Side-chain replacements in a minibinder against a phosphoesterase

This site on the phosphoesterase presented two strands with backbone groups available for hydrogen bonding, lined by a mixture of hydrophobic and charged side chains. A binder had to pair with that backbone and cover the nonpolar surface while accommodating the charges beside it. All structures, and the effect of every sequence change, were computed rather than measured.

Target sequence: MKKILLLSDTHSHIDDVILKYVNLADQVWHAGDIGNLLVTDTLQKHKPLRAVFGNIDDAKARLEFPLHNRFMCEGVSVWITHIGGYPGKYSPNIIEELQQNTPQLFISGHSHILKVQFDKKLNLLHMNPGACGKSGFHNVRTMLRFVIDGDKIKDLEIIELGSK

Starting 77-residue binder: MRRASLRIEEVEPEGEEAVRITARRPEGVERSRIKLPDVNDPEDYIFVEIDENGLLTIVVPKNPELVEEVLESLRRQ

Binder residues Ser32, Ile34 and Leu36 made backbone hydrogen bonds to target residues Glu160, Ile158 and Leu156, while binder Val48 and Ile50 paired with target Val116 and Leu114. Below, all replacements are in the binder, and residue numbers above 77 belong to the target. Each mutant was compared with the template, the best design up to that point.

The mutant S32N, R33Y, E43M, D51V had much lower predicted affinity. Asn32 kept the backbone pairing with Glu160 but lost the serine's additional hydrogen bond. Tyr33 hydrogen-bonded to target Tyr21, giving up the arginine's salt bridge to Glu157. Positions 43 and 51 had little contact before or after. No single lost contact clearly accounted for so large a drop.

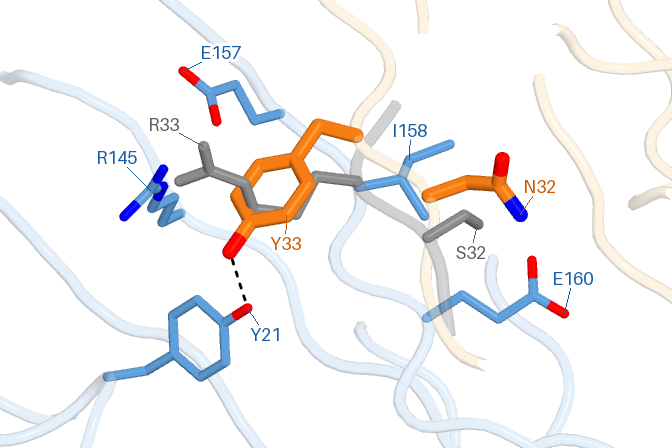
R33Y and S32N near target Tyr21, Glu157 and Glu160, with old side chains in gray, new ones in orange and target residues in blue. Dashes in these pictures mark polar contacts in a single prediction; only those that persist from model to model count as bonds in the text.

Predicted affinity was also much lower with R25N, V48Q, E52Y and G54F. Asn25 reduced a salt bridge with Glu160 to a hydrogen bond, and Gln48 held the backbone of Val116 without the valine's packing. Tyr52 only grazed Ile113, while Phe54 lay against Asn139. The weakened charge pairing and the polar side chain at a hydrophobic contact were both plausible costs.

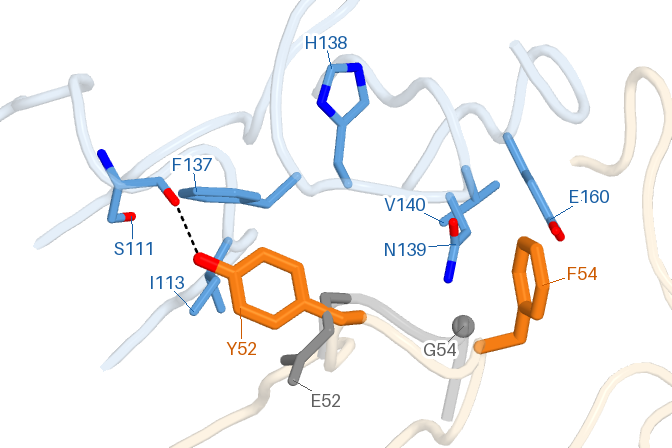
E52Y and G54F near target Ile113, Asn139 and Val140.

R31P, S32A and N53D left predicted affinity about the same, and were not retained. Arg31 had packed against target Val17 and Leu161, whereas proline rested on Glu160, Leu161 and Gly162. Ala32 preserved the backbone pairing, suggesting that the serine hydroxyl was dispensable. Asp53 stayed peripheral, and binder Arg25 no longer packed against Glu160.

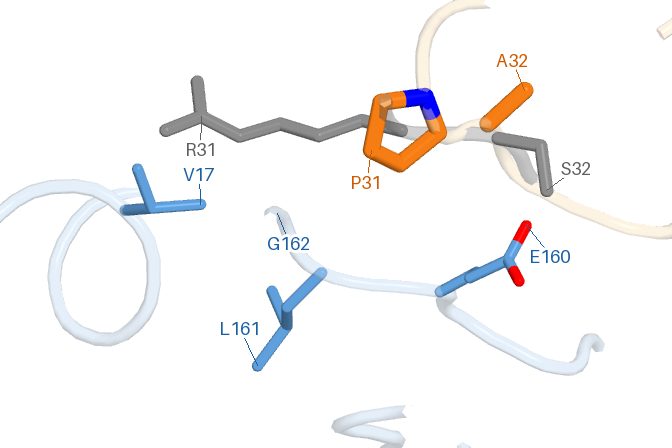
R31P and S32A near target Val17, Glu160 and Leu161.

Combining I34M, P42D, I50V and N53Q lowered predicted affinity. Met34 still contacted Ile158, Asp42 still met Phe118, and Val50 still reached Leu114 and Ile158. Gln53 even added a hydrogen bond to Asn139. The contacts did not explain the loss, although a charged aspartate was chemically a poorer partner than proline for an aromatic ring.

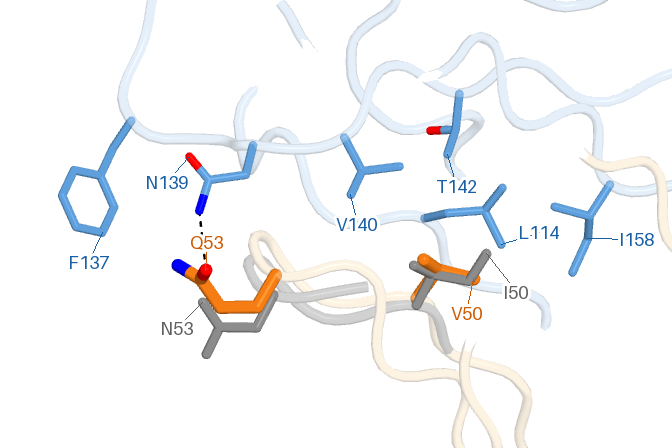
I50V and N53Q near target Leu114, Asn139 and Ile158.

The mutant R25P, L36F, I50Q was predicted to have lower affinity. Pro25 touched Glu160 but could not form a salt bridge, while Phe36 reproduced the leucine's contacts with Leu156 and Ile158. In the binder strand, Gln50 exchanged packing on Ile158 for a hydrogen bond to Glu160. That bond apparently did not offset the lost charge pairing and hydrophobic contact.

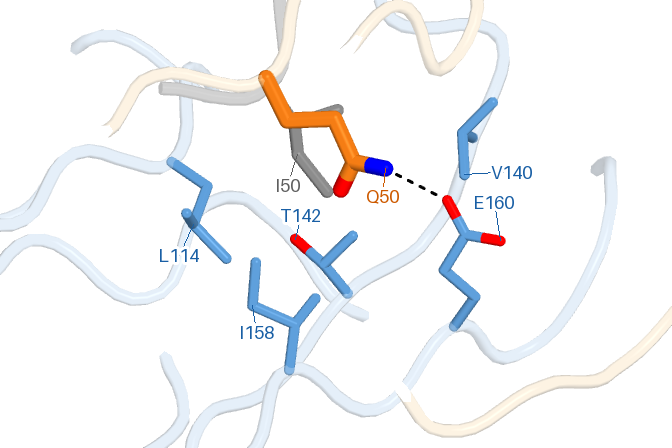
I50Q near target Leu114, Ile158 and Glu160.

With E30T, E49W and E52L, predicted affinity was lower. Thr30 maintained the backbone bond to Gly162. Trp49 packed on Ile113 as the glutamate had, but lacked its salt bridge to Lys115. In the nearby loop, Leu52 gained contacts with Ile113, Phe137 and His138 and a backbone bond to Asn139. A broader contact surface thus did not ensure improvement, and the cause remained unclear.

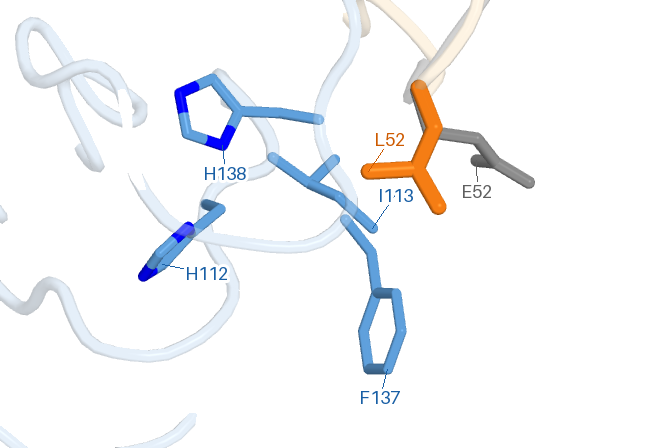
E52L near target Ile113, Phe137 and His138.

Predicted affinity was essentially unchanged by E43A, Y45S, E49K and I50V, and the template was kept. Ser45 lost the tyrosine's packing on Val116, Lys49 lost the salt bridge to Lys115, and Ala43 made no stable contact. Val50 retained both hydrophobic partners, and binder Ile46 gained a backbone bond to Phe118. Neither the aromatic ring nor the salt bridge seemed essential, although the new bond may have compensated.

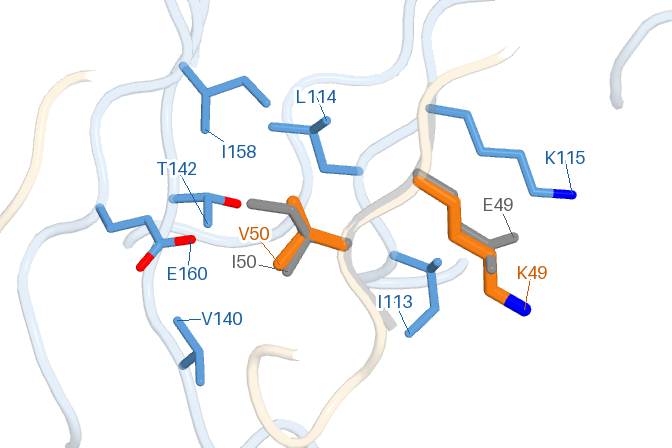
I50V and E49K near target Leu114, Lys115 and Ile158.

E30K, R31I, R33L and E43D gave about the same predicted affinity and were not carried forward. Lys30 lost the backbone bond to Gly162, binder Ser32 lost its side-chain bond to Glu160, and Asp43 made no lasting contact. Ile31 packed on Leu161, and Leu33 on target Tyr21 and Ile159. Removing Arg33 sacrificed the Glu157 salt bridge but also removed a positive charge near Arg145, so the two effects may have cancelled.

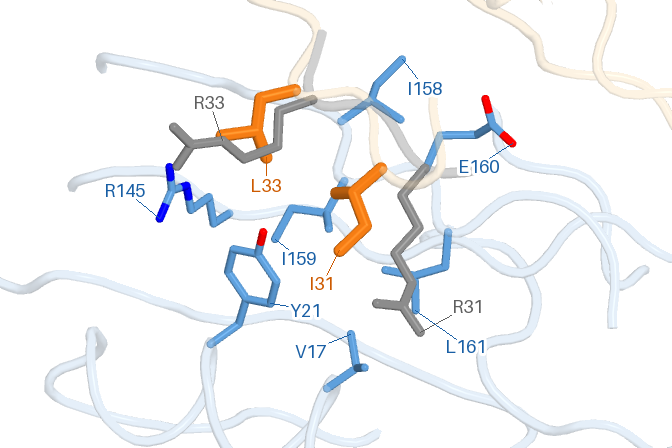
R33L and R31I near target Tyr21, Arg145 and Leu161.

For E30L, E49K and I50L, predicted affinity fell. Leu30 kept the bond to Gly162, and Lys49 again lacked the Lys115 salt bridge. Leu50 packed on Leu114 but no longer on Ile158. Because E49K had been tolerated alongside valine at position 50, a poorer fit of leucine, which branches farther from the backbone, was a reasonable but unisolated explanation.

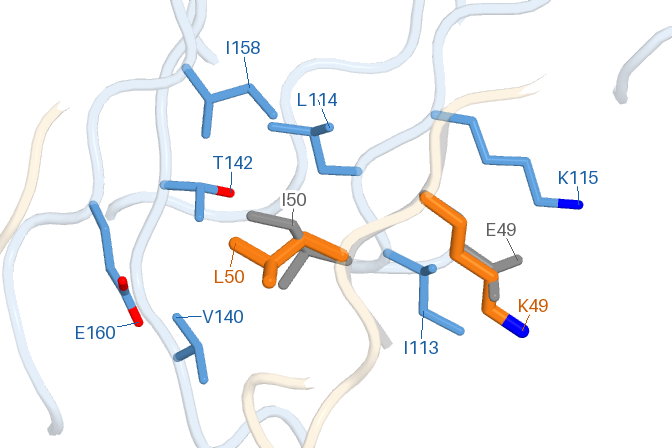
I50L and E49K near target Leu114, Lys115 and Ile158.

The replacements L36I, D38Q and I50T gave much lower predicted affinity. Backbone pairing survived, but Ile36 no longer packed on Leu156 or Ile158, and Thr50 also lost Ile158. Binder Arg25 stopped packing against Glu160. Gln38 removed a negative charge near Asp155, but any benefit was probably outweighed by the loss of hydrophobic cover from two directions.

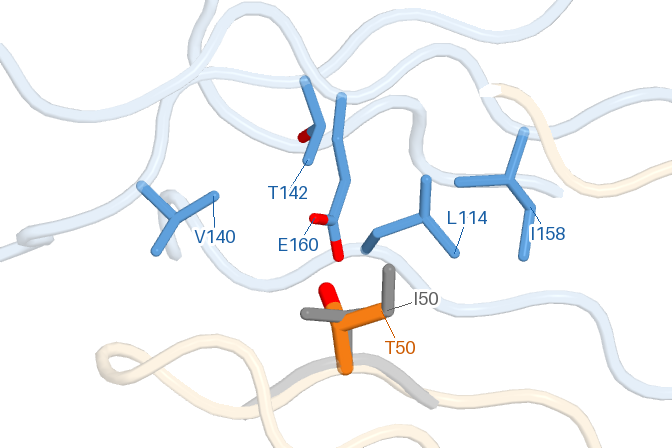
I50T near target Leu114 and Ile158.

The mutant R31V, R33V, Y45G, E52P had higher predicted affinity and became the template. Val31 packed on Leu161, and Val33 on target Tyr21 and Glu157, without the arginine's salt bridge or its proximity to Arg145. Gly45 gave up Val116, while Pro52 turned a marginal contact with Ile113 into packing. Binder Val39 gained contact with Leu156, and Ser32 lost its side-chain bond. Compact nonpolar residues may have suited these surfaces, though no replacement could be credited individually.

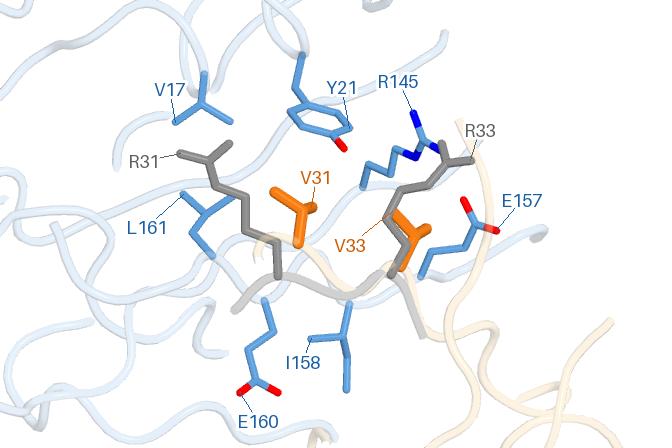
R33V and R31V near target Tyr21, Arg145, Glu157 and Leu161.

On this template, R25N, S32R and G54Y produced much lower predicted affinity. Asn25 hydrogen-bonded to Glu160 but lost the salt bridge and a bond to the Leu161 backbone. Arg32 formed its own salt bridge to Glu160, and Tyr54 packed on Val140. Other contacts shifted, with binder Glu30 releasing Gly162 and Ile34 no longer packing on Ile158. Supplying the charge from another position was not enough, though the bulky residue at 54 may also have mattered.

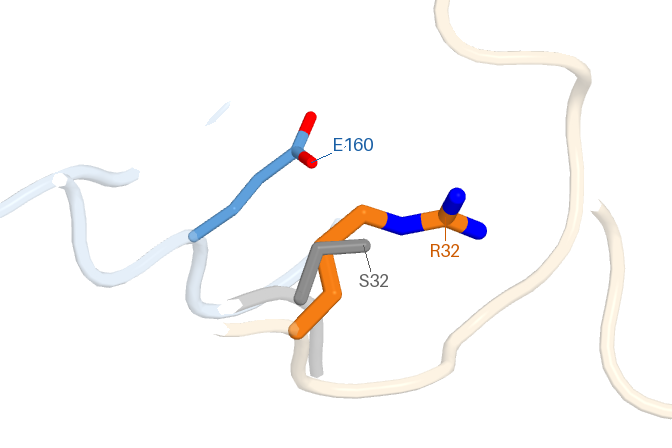
S32R beside target Glu160.

Predicted affinity was far lower for M1I, L36M, V39L and V48Q. Ile1 lost the methionine's contact with target Tyr21, and Leu39 kept Leu125 but lost Leu156. Met36 and Gln48 preserved their predecessors' contacts, while binder Asp38 moved against Lys154 and Asp155, bringing like charges together. Both mutants containing V48Q had fared badly, consistent with a polar amide being a poor neighbor for Val116 even when touching it.

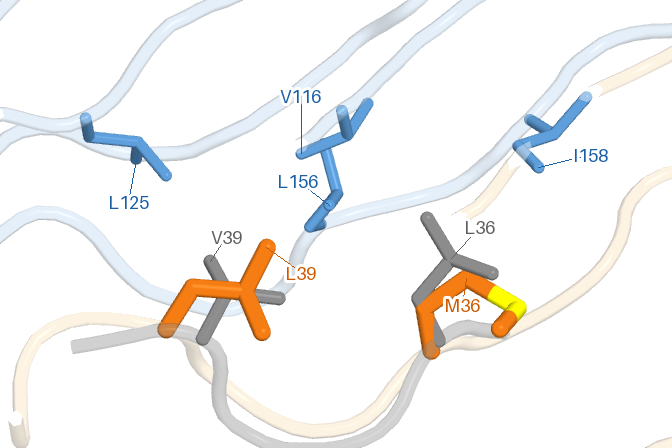
V39L and L36M near target Leu125, Leu156 and Ile158.

A4Y, E16R and N53R raised predicted affinity, and this mutant became the template. Tyr4 formed a hydrogen bond to Glu160 where alanine had made no stable contact. Arg16 approached the like-charged Lys120, and Arg53 only brushed Asn139. Elsewhere, binder Glu43 gained a salt bridge to Lys120, Val31 reached target Tyr21 and Ile34 packed on Glu160, while Asn40 and Phe47 lost some packing. The new polar interactions offered a plausible explanation for the gain.

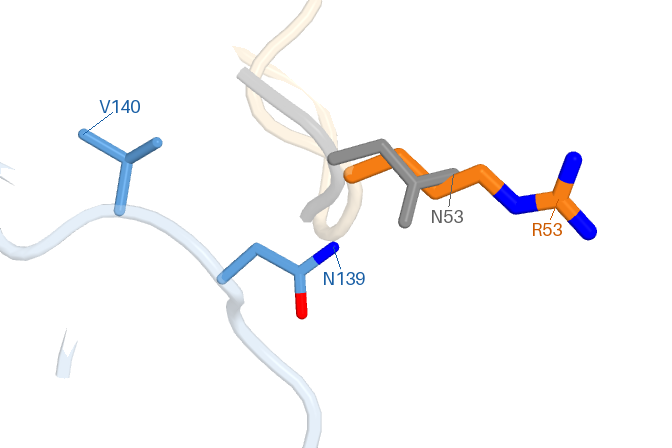
N53R near target Asn139 and Val140.

With E30S, I34E, E49D and P52A, predicted affinity was much lower. Glu34 lost both the backbone bond to Ile158 and the packing on Glu160, perhaps repelled by that carboxylate. The shorter Asp49 lost its predecessor's contacts with Ile113 and Lys115, and Ala52 kept a backbone bond to Asn139 without packing on Ile113. Ser30 made no stable contact, and the binder's Glu43 salt bridge disappeared. Disrupted strand pairing was a likely contributor.

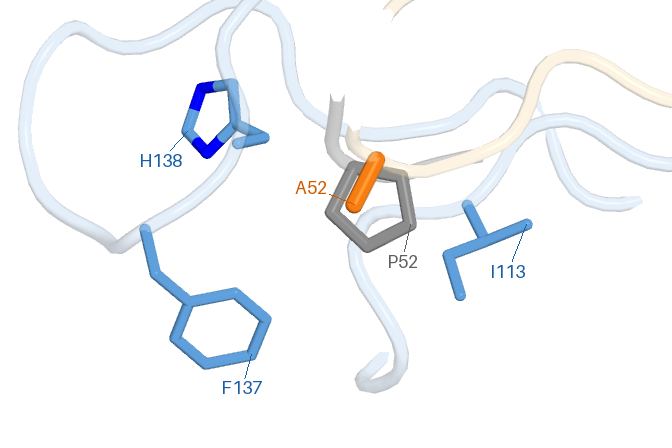
P52A near target Ile113, Phe137 and His138.

The mutant V29A, N40A, I50V showed lower predicted affinity. Ala29 gave up only a marginal contact, but Ala40 lost a hydrogen bond to the Ile153 backbone. Val50 now reached only Leu114, whereas isoleucine had also met Ile158 and Glu160. Binder Val39 lost Leu125, and Glu43 its salt bridge. Valine at 50 had once been tolerated with its Ile158 contact intact, so its effect may have depended on context.

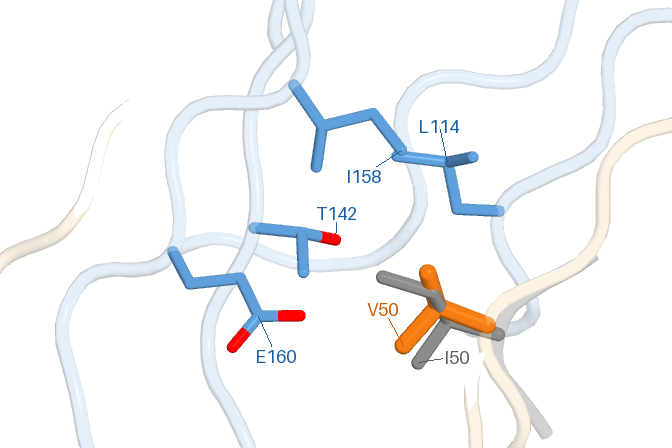
I50V near target Leu114, Ile158 and Glu160.

R25E, F47K, V48T and I50V lowered predicted affinity. Glu25 touched Gly162 but placed a negative charge beside Glu160, where arginine had formed a salt bridge. Lys47 still packed on Gln117. Thr48 and Val50 kept their backbone bonds but lost packing on Val116 and on Ile158 and Glu160, respectively. Repulsion and reduced hydrophobic contact could both have contributed.

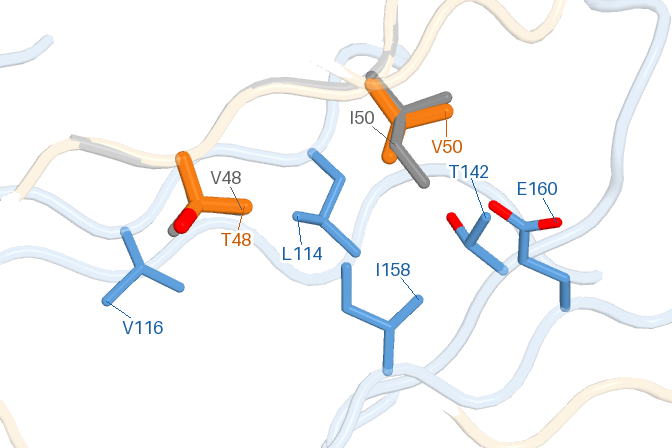
I50V and V48T near target Leu114, Val116 and Ile158.

The best design carried A4Y, E16R, R31V, R33V, Y45G, E52P and N53R. Its interface was modelled with confidence, and its predicted affinity was higher than that of the starting binder.

Final sequence: MRRYSLRIEEVEPEGREAVRITARRPEGVEVSVIKLPDVNDPEDGIFVEIDPRGLLTIVVPKNPELVEEVLESLRRQ

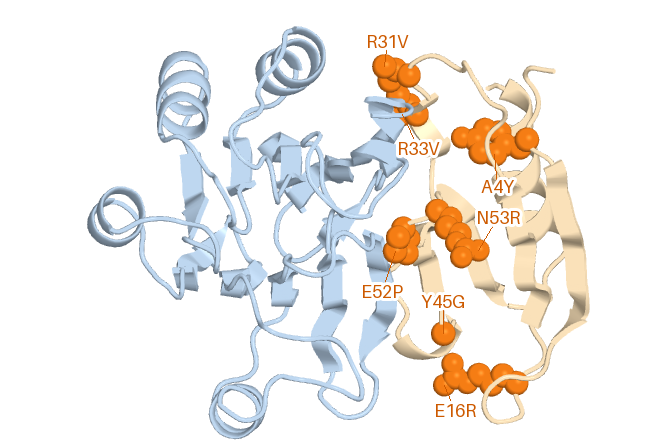
The final complex, with the target in pale blue, the binder in pale orange and side chains that differ from the start as orange spheres.

Overall, the predictions favored backbone pairing along both target strands, through binder positions 32, 34 and 36 on one side and 48 and 50 on the other, backed by hydrophobic side chains. Leu36 and Ile50 covered Ile158 along with Leu156 and Leu114, Val48 covered Val116, and Val39 met Leu125 and Leu156. Glu160 was best served by arginine at 25, supplemented by a tyrosine hydrogen bond from position 4. Compact nonpolar residues suited positions 31, 33 and 52, whereas the side chains at 43 and 45 and the salt bridge from 49 appeared more dispensable.

The predictions disfavored mutants that removed Arg25, put an acidic residue at 34, placed polar side chains at 48 or 50, lost packing from 36, or introduced an aromatic ring at 54. Because replacements were always tested in groups, these preferences remained inferences from recurring patterns and modelled contacts.